# Changes to a minibinder against a PIN domain protein

The target was a PIN domain-containing protein from Campylobacterales.

Target sequence: MIFLDTNILIEYLKGNKSITAQYSPNELFINDIVVMELYQGAKSKNDLRFIVNEISNFKILKTNDEIIKLATQLLKEYNLSHNMKMMDAIIVSTVMIYDIPLMTLNLKDFRYLDGVKLVDIR

Starting binder: MIIPFFKFYRPLQRKLRRLMKDYKKADRKDADKYKKKFEKELLKLVKRLVKDRGEKYDEKEARERIRALVEAKFELAALAQ

This is the structural model for those sequences.
């Protein structure tokens, strides 16, 4: 089971389907943070329709109060030292609580986090 | 004394991981036992998160909030077998 970061989904949407090809669809997860970031990046109504249709096959992990509270603790701990972004904190708290590996193109942004499983895609 | 959050969280995370490993090795008739143990340990996290916000901890409310998460976690672990 693998959680897909937003930048992975951007590559998928560009046509690079091979980036997730080694996994079955029921192993691939996103959350509403990833969905919101993808929608925020849409450049037209046609682009938004394409994004909606393409991501409809991914499973969505629910965000709950504990995930948000853990994300708040992550920002308290790591924002000043590592410039942790709010959306990354919620993604990290999600993968920490579900204890599933995070696939991302920005390994540098997460490698310092002891307790986050990272997928090596290099 | 209240220890820093991530010094509290790291050992708890390791214990939760160990419970999932033990569940995956266990007889399926014992699944409910592992769910209850996992829930009990996860409630320690909820209690700390709630109290760090200055909120009153209610174990019954907390158990209800995490129930869907615990069920999802064990459903996902069963699919990995």
């Amino acid at each position: 089971m693998i959680f897909l970061d937003t930048n992975i989904l951007i590559e998928y949407l560009k046509g690079n389907k091979s980036i997730t090809a080694q996994y079955s669809p029921n192993e691939l997860f996103i959350n509403d943070i990833v969905v919101m970031e993808l929608y925020q990046g849409a450049k037209s109504k046609n682009d938004l329709r394409f994004i909606v249709n393409e991501i409809s096959n991914f499973k969505i992990l629910k965000t709950n109060d504990e995930i948000i509270k853990l994300a708040t603790q992550l920002l308290k701990e790591y924002n000043l030292s590592h410039n942790m972004k709010m959306m990354d904190a919620i993604i990290v708290s999600t993968v920490m609580i579900y204890d599933i590996p995070l696939m991302t193109l920005n390994l540098k942004d997460f490698r310092y986090l002891d307790g986050v499983k990272l997928v090596d895609i290099r | 004394m209240i220890i820093p959050f991530f010094k509290f969280y790291r050992p708890l995370q390791r214990k939760l991981r160990r419970l999932m490993k033990d569940y995956k090795k266990a007889d399926r008739k014992d699944a409910d036992k592992y769910k209850k143990k996992f829930e009990k340990e996860l409630l320690k996290l909820v209690k700390r998160l709630v109290k760090d916000r200055g909120e009153k901890y209610d174990e019954k409310e907390a158990r209800e909030r995490i129930r869907a998460l615990v069920e999802a976690k064990f459903e996902l672990a069963a699919l990995a077998q």

Every structure and binding outcome here was computed, and none was measured.

1. The opening round tried Phe6→Tyr/Ile66→Glu. In the binder's first helix, Phe6 lay against target Leu70, Gln73, Leu74, Glu77 and Tyr78; in its third, Ile66 touched target Glu66. With both changes included, the binder was predicted to fall far short of the starting template. It could not be placed reliably, perhaps because the new glutamate faced another acid.

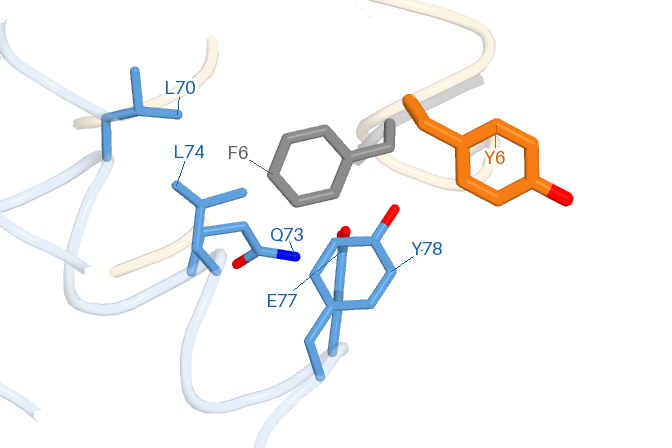
Phe6→Tyr, with the old side chain gray, the new one orange, and target Leu70, Gln73, Leu74, Glu77 and Tyr78 blue. Here and below, any dashes link polar atoms that lie close in one sampled model; the text follows the consensus of the predictions, so the two can differ.

2. Phe5→Thr/Arg17→Asn replaced two first-helix residues. Phe5 had touched target Leu70 and Gln73, while Arg17 paired with target Asp99 and hydrogen-bonded to the Gly115 backbone. The changes weakened predicted binding. The binder docked differently, with Thr5 on target Met96 and Asn17 lacking a steady partner. Losing either the ring or the salt bridge could explain it.

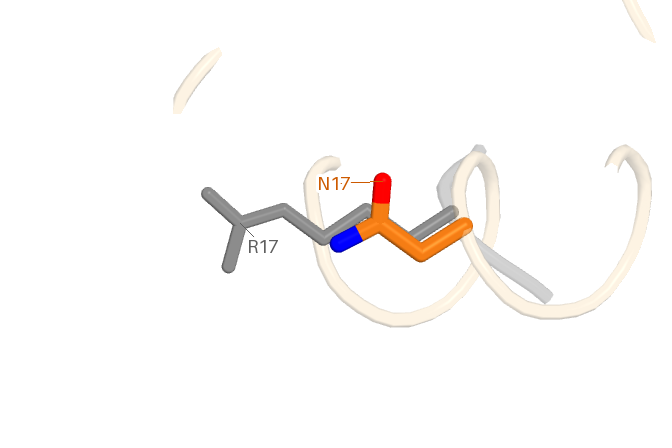
Arg17→Asn, with the old binder overlaid on the new pose and no target residue near enough to draw.

3. Asp22→Glu/Leu76→Ile altered a first-helix residue with no steady target contact and a third-helix leucine resting on target Met1 and Phe29. Per the model, the pair probably boosted affinity greatly, and it became the template. Glu22 still made no lasting contact, but Ile76 added target Leu61, Tyr98 and Ile100, suggesting that its branching suited this hydrophobic pocket. The binder shifted: Phe5 left target Leu70, Tyr9 took it up, and Lys7 hydrogen-bonded to target Tyr78.

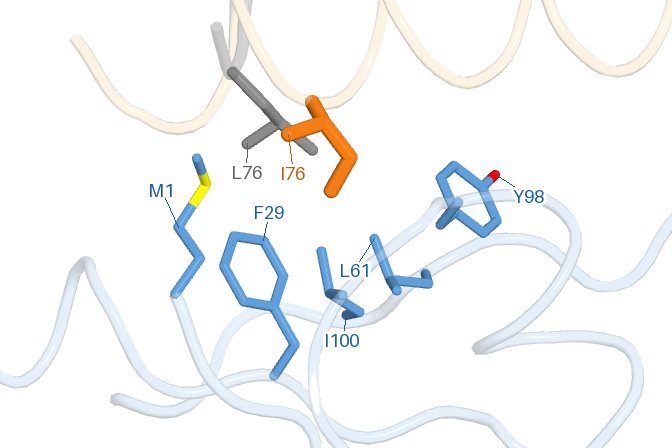
Leu76→Ile beside target Met1, Phe29, Leu61, Tyr98 and Ile100.

4. Arg65→Phe/Ile76→Leu removed a third-helix salt bridge to target Glu66 and returned leucine to the pocket. The substitutions sharply reduced predicted affinity, leaving no dependable pose. Lost charge pairing and a poorer pocket fit were both plausible causes.

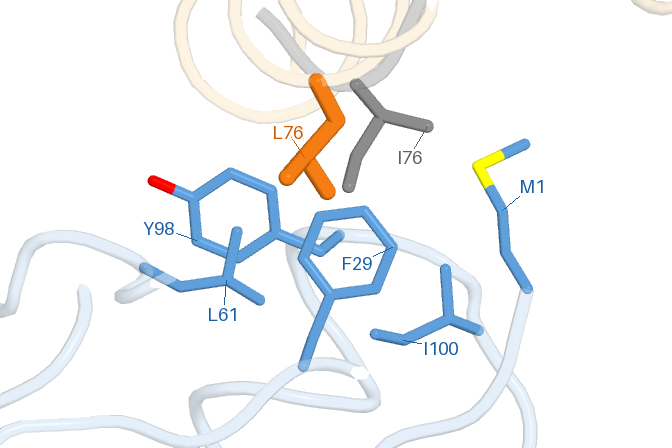
Ile76→Leu, overlaid on the earlier pose, with target Met1, Phe29, Leu61, Tyr98 and Ile100.

5. Arg17→Asp/Ala72→Ser changed the partner of target Asp99 and a third-helix alanine tucked against target Ile97 and Tyr98. Basically, this pushed predicted binding steeply downward, and the model found no convincing complex. Asp17 may have repelled Asp99, while a serine hydroxyl may have sat poorly on a nonpolar surface.

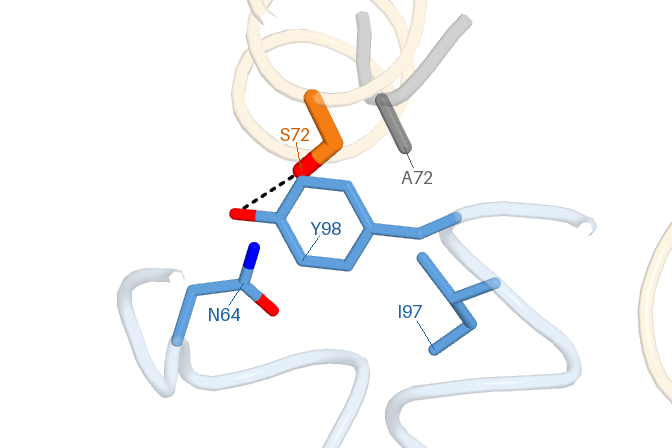
Ala72→Ser near target Asn64, Ile97 and Tyr98.

6. In Pro4→Lys/Lys73→Gly, the proline, in the binder's opening loop, had only grazed target Glu77, whereas the third-helix lysine formed a salt bridge with target Asp99. Carrying both changes, the binder was expected to underperform the template badly. Its placement became uncertain. Glycine could not pair with the acid and might also have loosened the helix, though the proline's share was unknown.

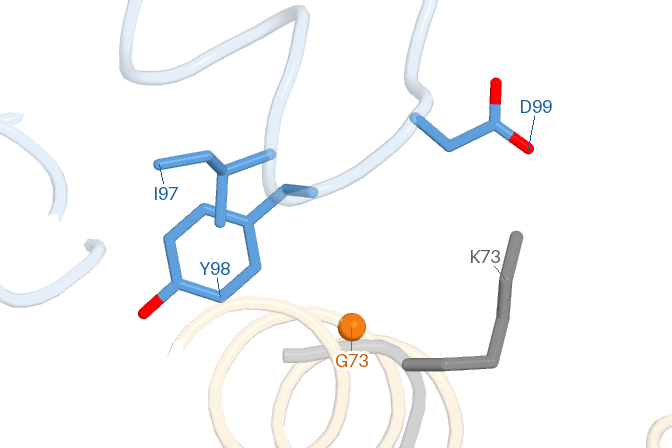
Lys73→Gly, overlaid on the earlier pose, with target Ile97, Tyr98 and Asp99.

7. Next came Gln13→Glu/Arg65→Lys. From the first helix, Gln13 hydrogen-bonded to the backbone of target Met96 and Ile97 and lay against Asp99; Arg65 paired with target Glu66. The changes greatly weakened modelled binding, and no trustworthy pose emerged. Lysine kept the positive charge, so suspicion fell on glutamate, which lacks the amide's hydrogen-bond donors and would bring negative charge beside Asp99.

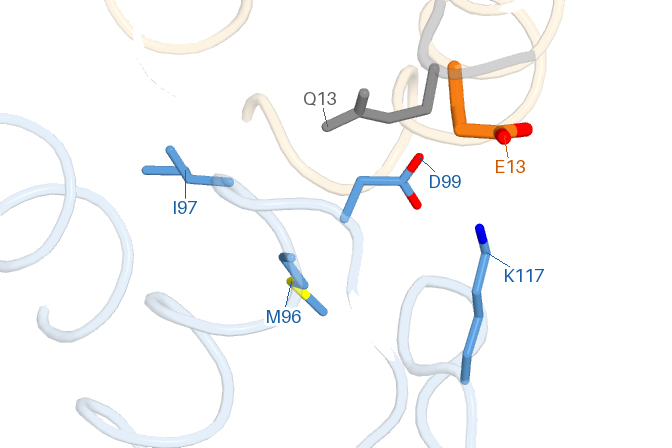
Gln13→Glu near target Met96, Ile97, Asp99 and Lys117.

8. Leu12→Ile/Ile76→Leu combined a first-helix position lacking steady target contact with the pocket residue. According to the model, this probably lowered affinity a great deal. Ile12 gained no partner, Leu76 reached only target Met1 and Phe29, and several contacts reverted to those of the starting design. This near mirror of round 3 pointed to isoleucine as the source of that gain, although neither round changed it alone.

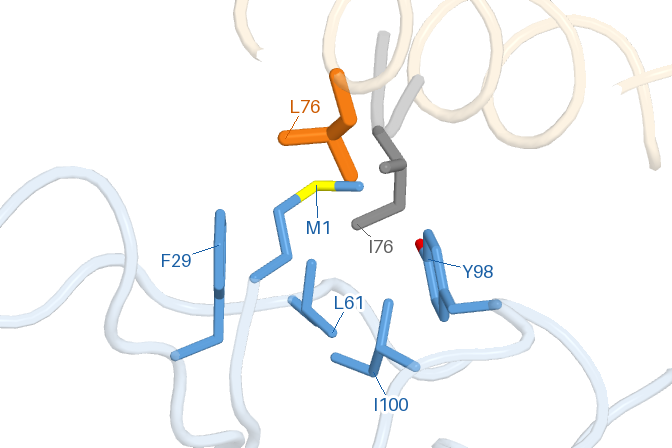
Ile76→Leu among target Met1, Phe29, Leu61, Tyr98 and Ile100.

9. Tyr9→Val/Ile76→Met exchanged a first-helix ring lying on target Leu70 and Met96 and again varied the pocket residue. The substitutions cut predicted affinity heavily, with no reliable docking. Valine may have been too short to reach, or flexible methionine a poor match for the pocket.

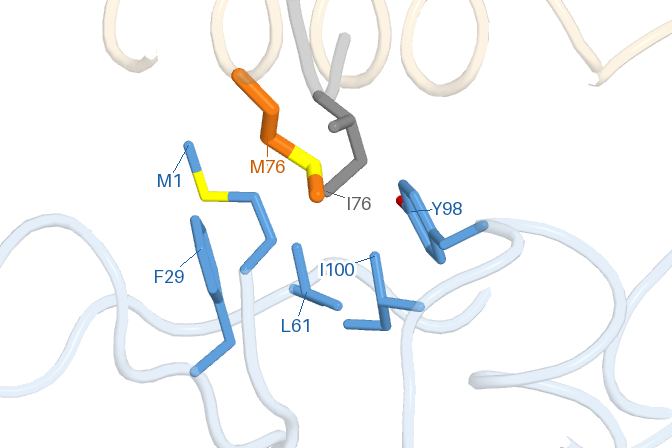
Ile76→Met with target Met1, Phe29, Leu61, Tyr98 and Ile100.

10. Lys73→Arg/Leu79→Pro involved the lysine paired with target Asp99 and a leucine late in the third helix, which touched target Phe29 and made a backbone hydrogen bond to Lys59. In essence, they drove predicted binding far down. In a shifted pose, Arg73 kept the salt bridge and bonded to the backbone of target Ile97 and Tyr98, but Pro79 lost hold of the target. Proline, which disrupts helices, seemed the likelier cause.

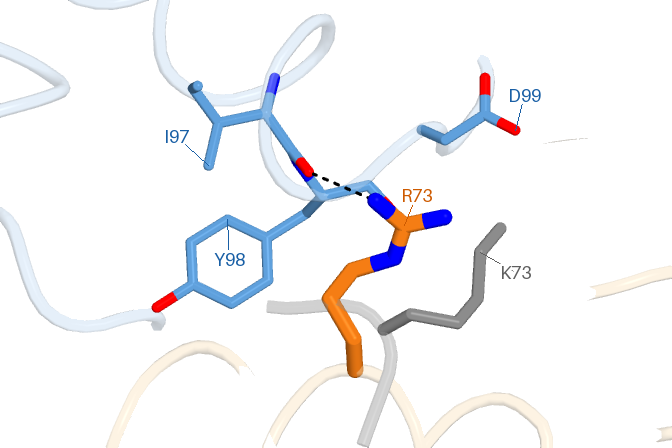
Lys73→Arg beside target Ile97, Tyr98 and Asp99.

11. Phe6→Tyr/Lys40→Arg revisited the ring on the target's Leu70–Tyr78 stretch, by then also touching Met96, and changed a second-helix lysine with no steady target contact. With these included, the binder was predicted to outbind the template, and it took over that role. Tyr6 kept most of the packing and hydrogen-bonded to target Glu77 and Tyr78, although Tyr9 lost its packing. Arg40 stayed out of the interface, so the hydroxyl probably helped. Round 1's result may thus have reflected Ile66→Glu or the older template.

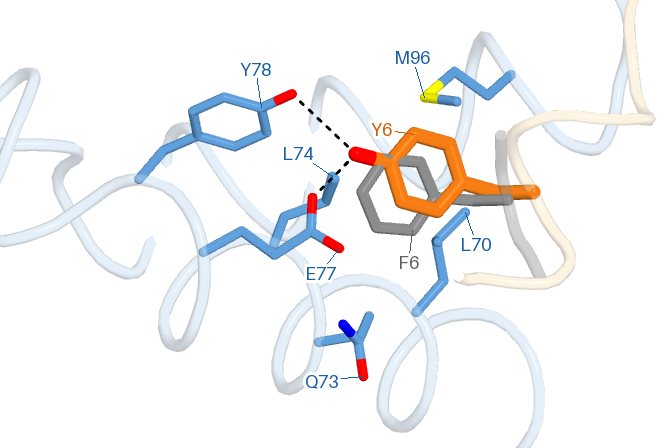
Phe6→Tyr against target Leu70, Gln73, Leu74, Glu77, Tyr78 and Met96.

12. Arg65→Glu/Leu79→Ile reversed the charge facing target Glu66 and reshaped the side chain on target Phe29. This weakened predicted binding severely. Glu65 scarcely reached Glu66, and Ile79 kept Phe29 but lost the backbone bond to target Lys59. The binder moved, drawing Tyr6 off target Leu70 and Gln73. Repulsion between the acids may have contributed.

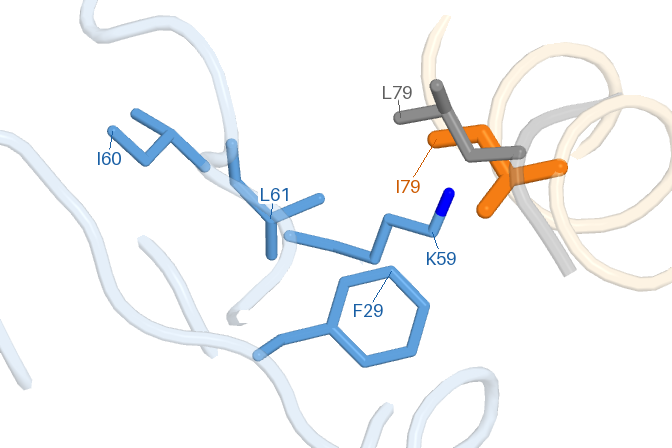
Leu79→Ile near target Phe29, Lys59, Ile60 and Leu61.

13. Lys73→Arg/Gln81→Tyr changed the lysine on target Asp99 and the binder's last residue, which brushed target Asn26. Per the model, affinity probably fell. Arg73 retained the salt bridge and added hydrogen bonds to the target backbone, yet Tyr81 found no stable partner, and Ile76 and Ala80 lost target Ile100 and Met1, respectively. The extra bonds apparently did not offset looser packing, though either change could have been responsible.

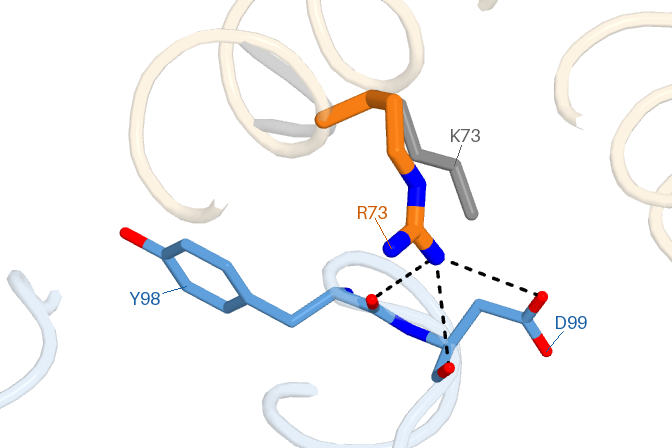
Lys73→Arg with target Tyr98 and Asp99.

14. Arg65→Lys/Ala80→Ser altered the partner of target Glu66 and a third-helix alanine touching target Met1. The substitutions were about neutral for predicted affinity, and the template was kept. Lys65 preserved the salt bridge and Ser80 still met Met1, although Tyr6 lost its hydrogen bond to target Tyr78. Either basic residue seemed to serve at 65, further implicating Gln13→Glu in round 7.

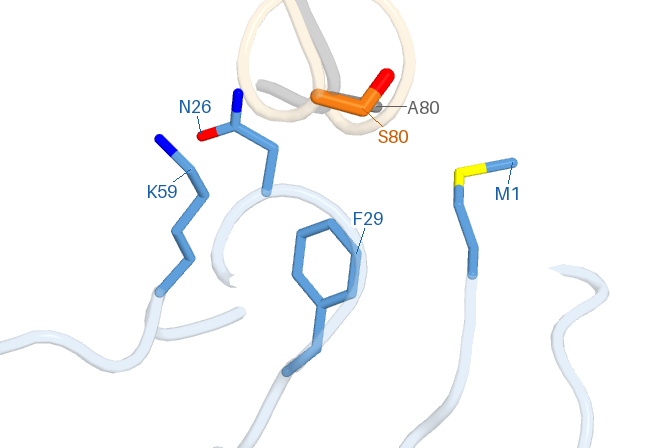
Ala80→Ser near target Met1, Asn26, Phe29 and Lys59.

15. Arg17→Glu/Ile76→Val put an acid in place of the arginine paired with target Asp99 and shortened the pocket residue by one carbon. Basically, predicted binding went far downward. Glu17 sat near the like-charged Asp99, and Val76 kept only target Met1 and Tyr98. Repulsion and an underfilled pocket probably both counted.

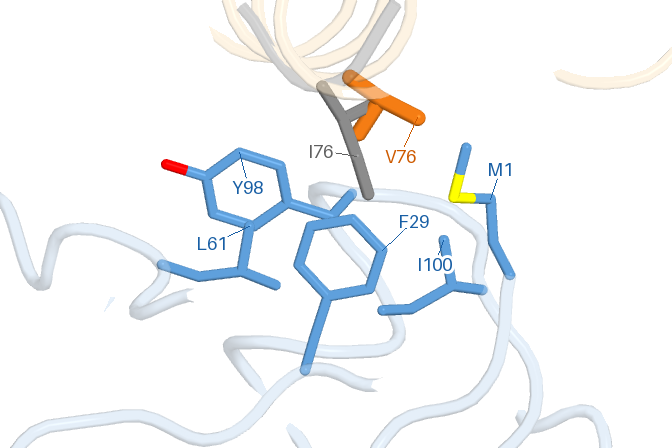
Ile76→Val amid target Met1, Phe29, Leu61, Tyr98 and Ile100.

16. Tyr6→Met/Leu79→Ala removed the ring bonded to target Glu77 and Tyr78 and trimmed the leucine on target Phe29. So changed, the binder was expected to trail the template by a wide margin. Met6 touched only Tyr78, Ala79 just skimmed target Met1, and the shifted binder lost the bond from Gln13 to the target Met96 backbone. Both ends of the interface had apparently loosened.

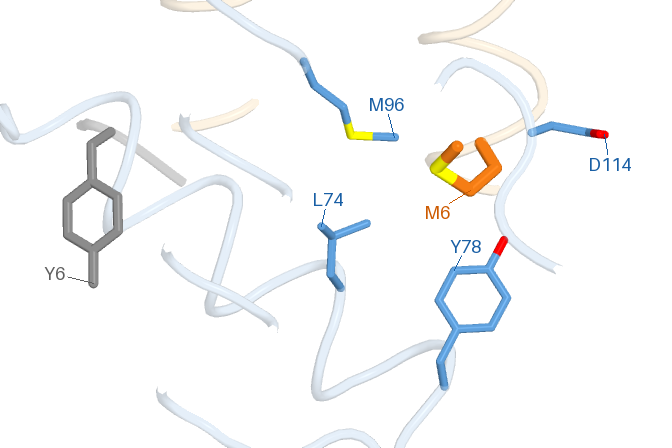
Tyr6→Met, with the old binder overlaid on the new pose, near target Leu74, Tyr78, Met96 and Asp114.

The best design was that of round 11, carrying Phe6→Tyr/Asp22→Glu/Lys40→Arg/Leu76→Ile. It had a confidently modelled interface and was predicted to bind far better than the start.

Final binder: MIIPFYKFYRPLQRKLRRLMKEYKKADRKDADKYKKKFERELLKLVKRLVKDRGEKYDEKEARERIRALVEAKFEIAALAQ

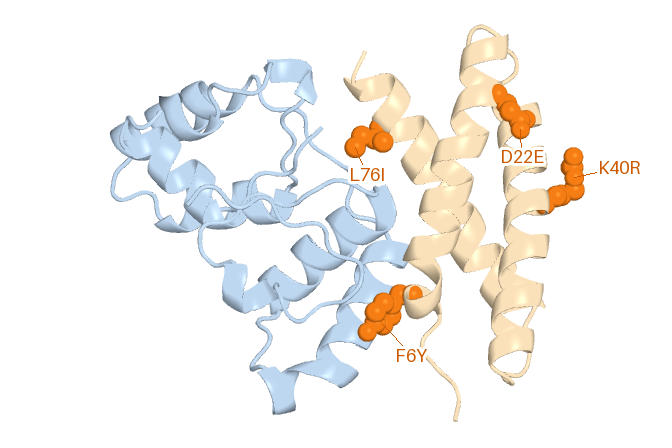
The final complex, with the target pale blue, the binder pale orange, and side chains differing from the start as orange spheres.

The predictions favored two anchors on the binder, though paired changes make each assignment an inference. One was isoleucine at 76, filling the pocket of target Met1, Phe29, Leu61, Tyr98 and Ile100, supported by Leu79 on Phe29 and a small, nonpolar Ala72 on Ile97 and Tyr98. The other was tyrosine at 6, packing along the target's Leu70–Tyr78 helix and hydrogen-bonding to Glu77. They also favored positive charges opposite the target's acids: Arg17 and Lys73 at Asp99, and arginine or lysine at 65 facing Glu66. A neutral amide at 13 suited the target backbone at Met96 and Ile97. The model's results argued against acids at binder positions 13, 17, 65 and 66, leucine, methionine or valine at 76, and glycine or proline in the third helix.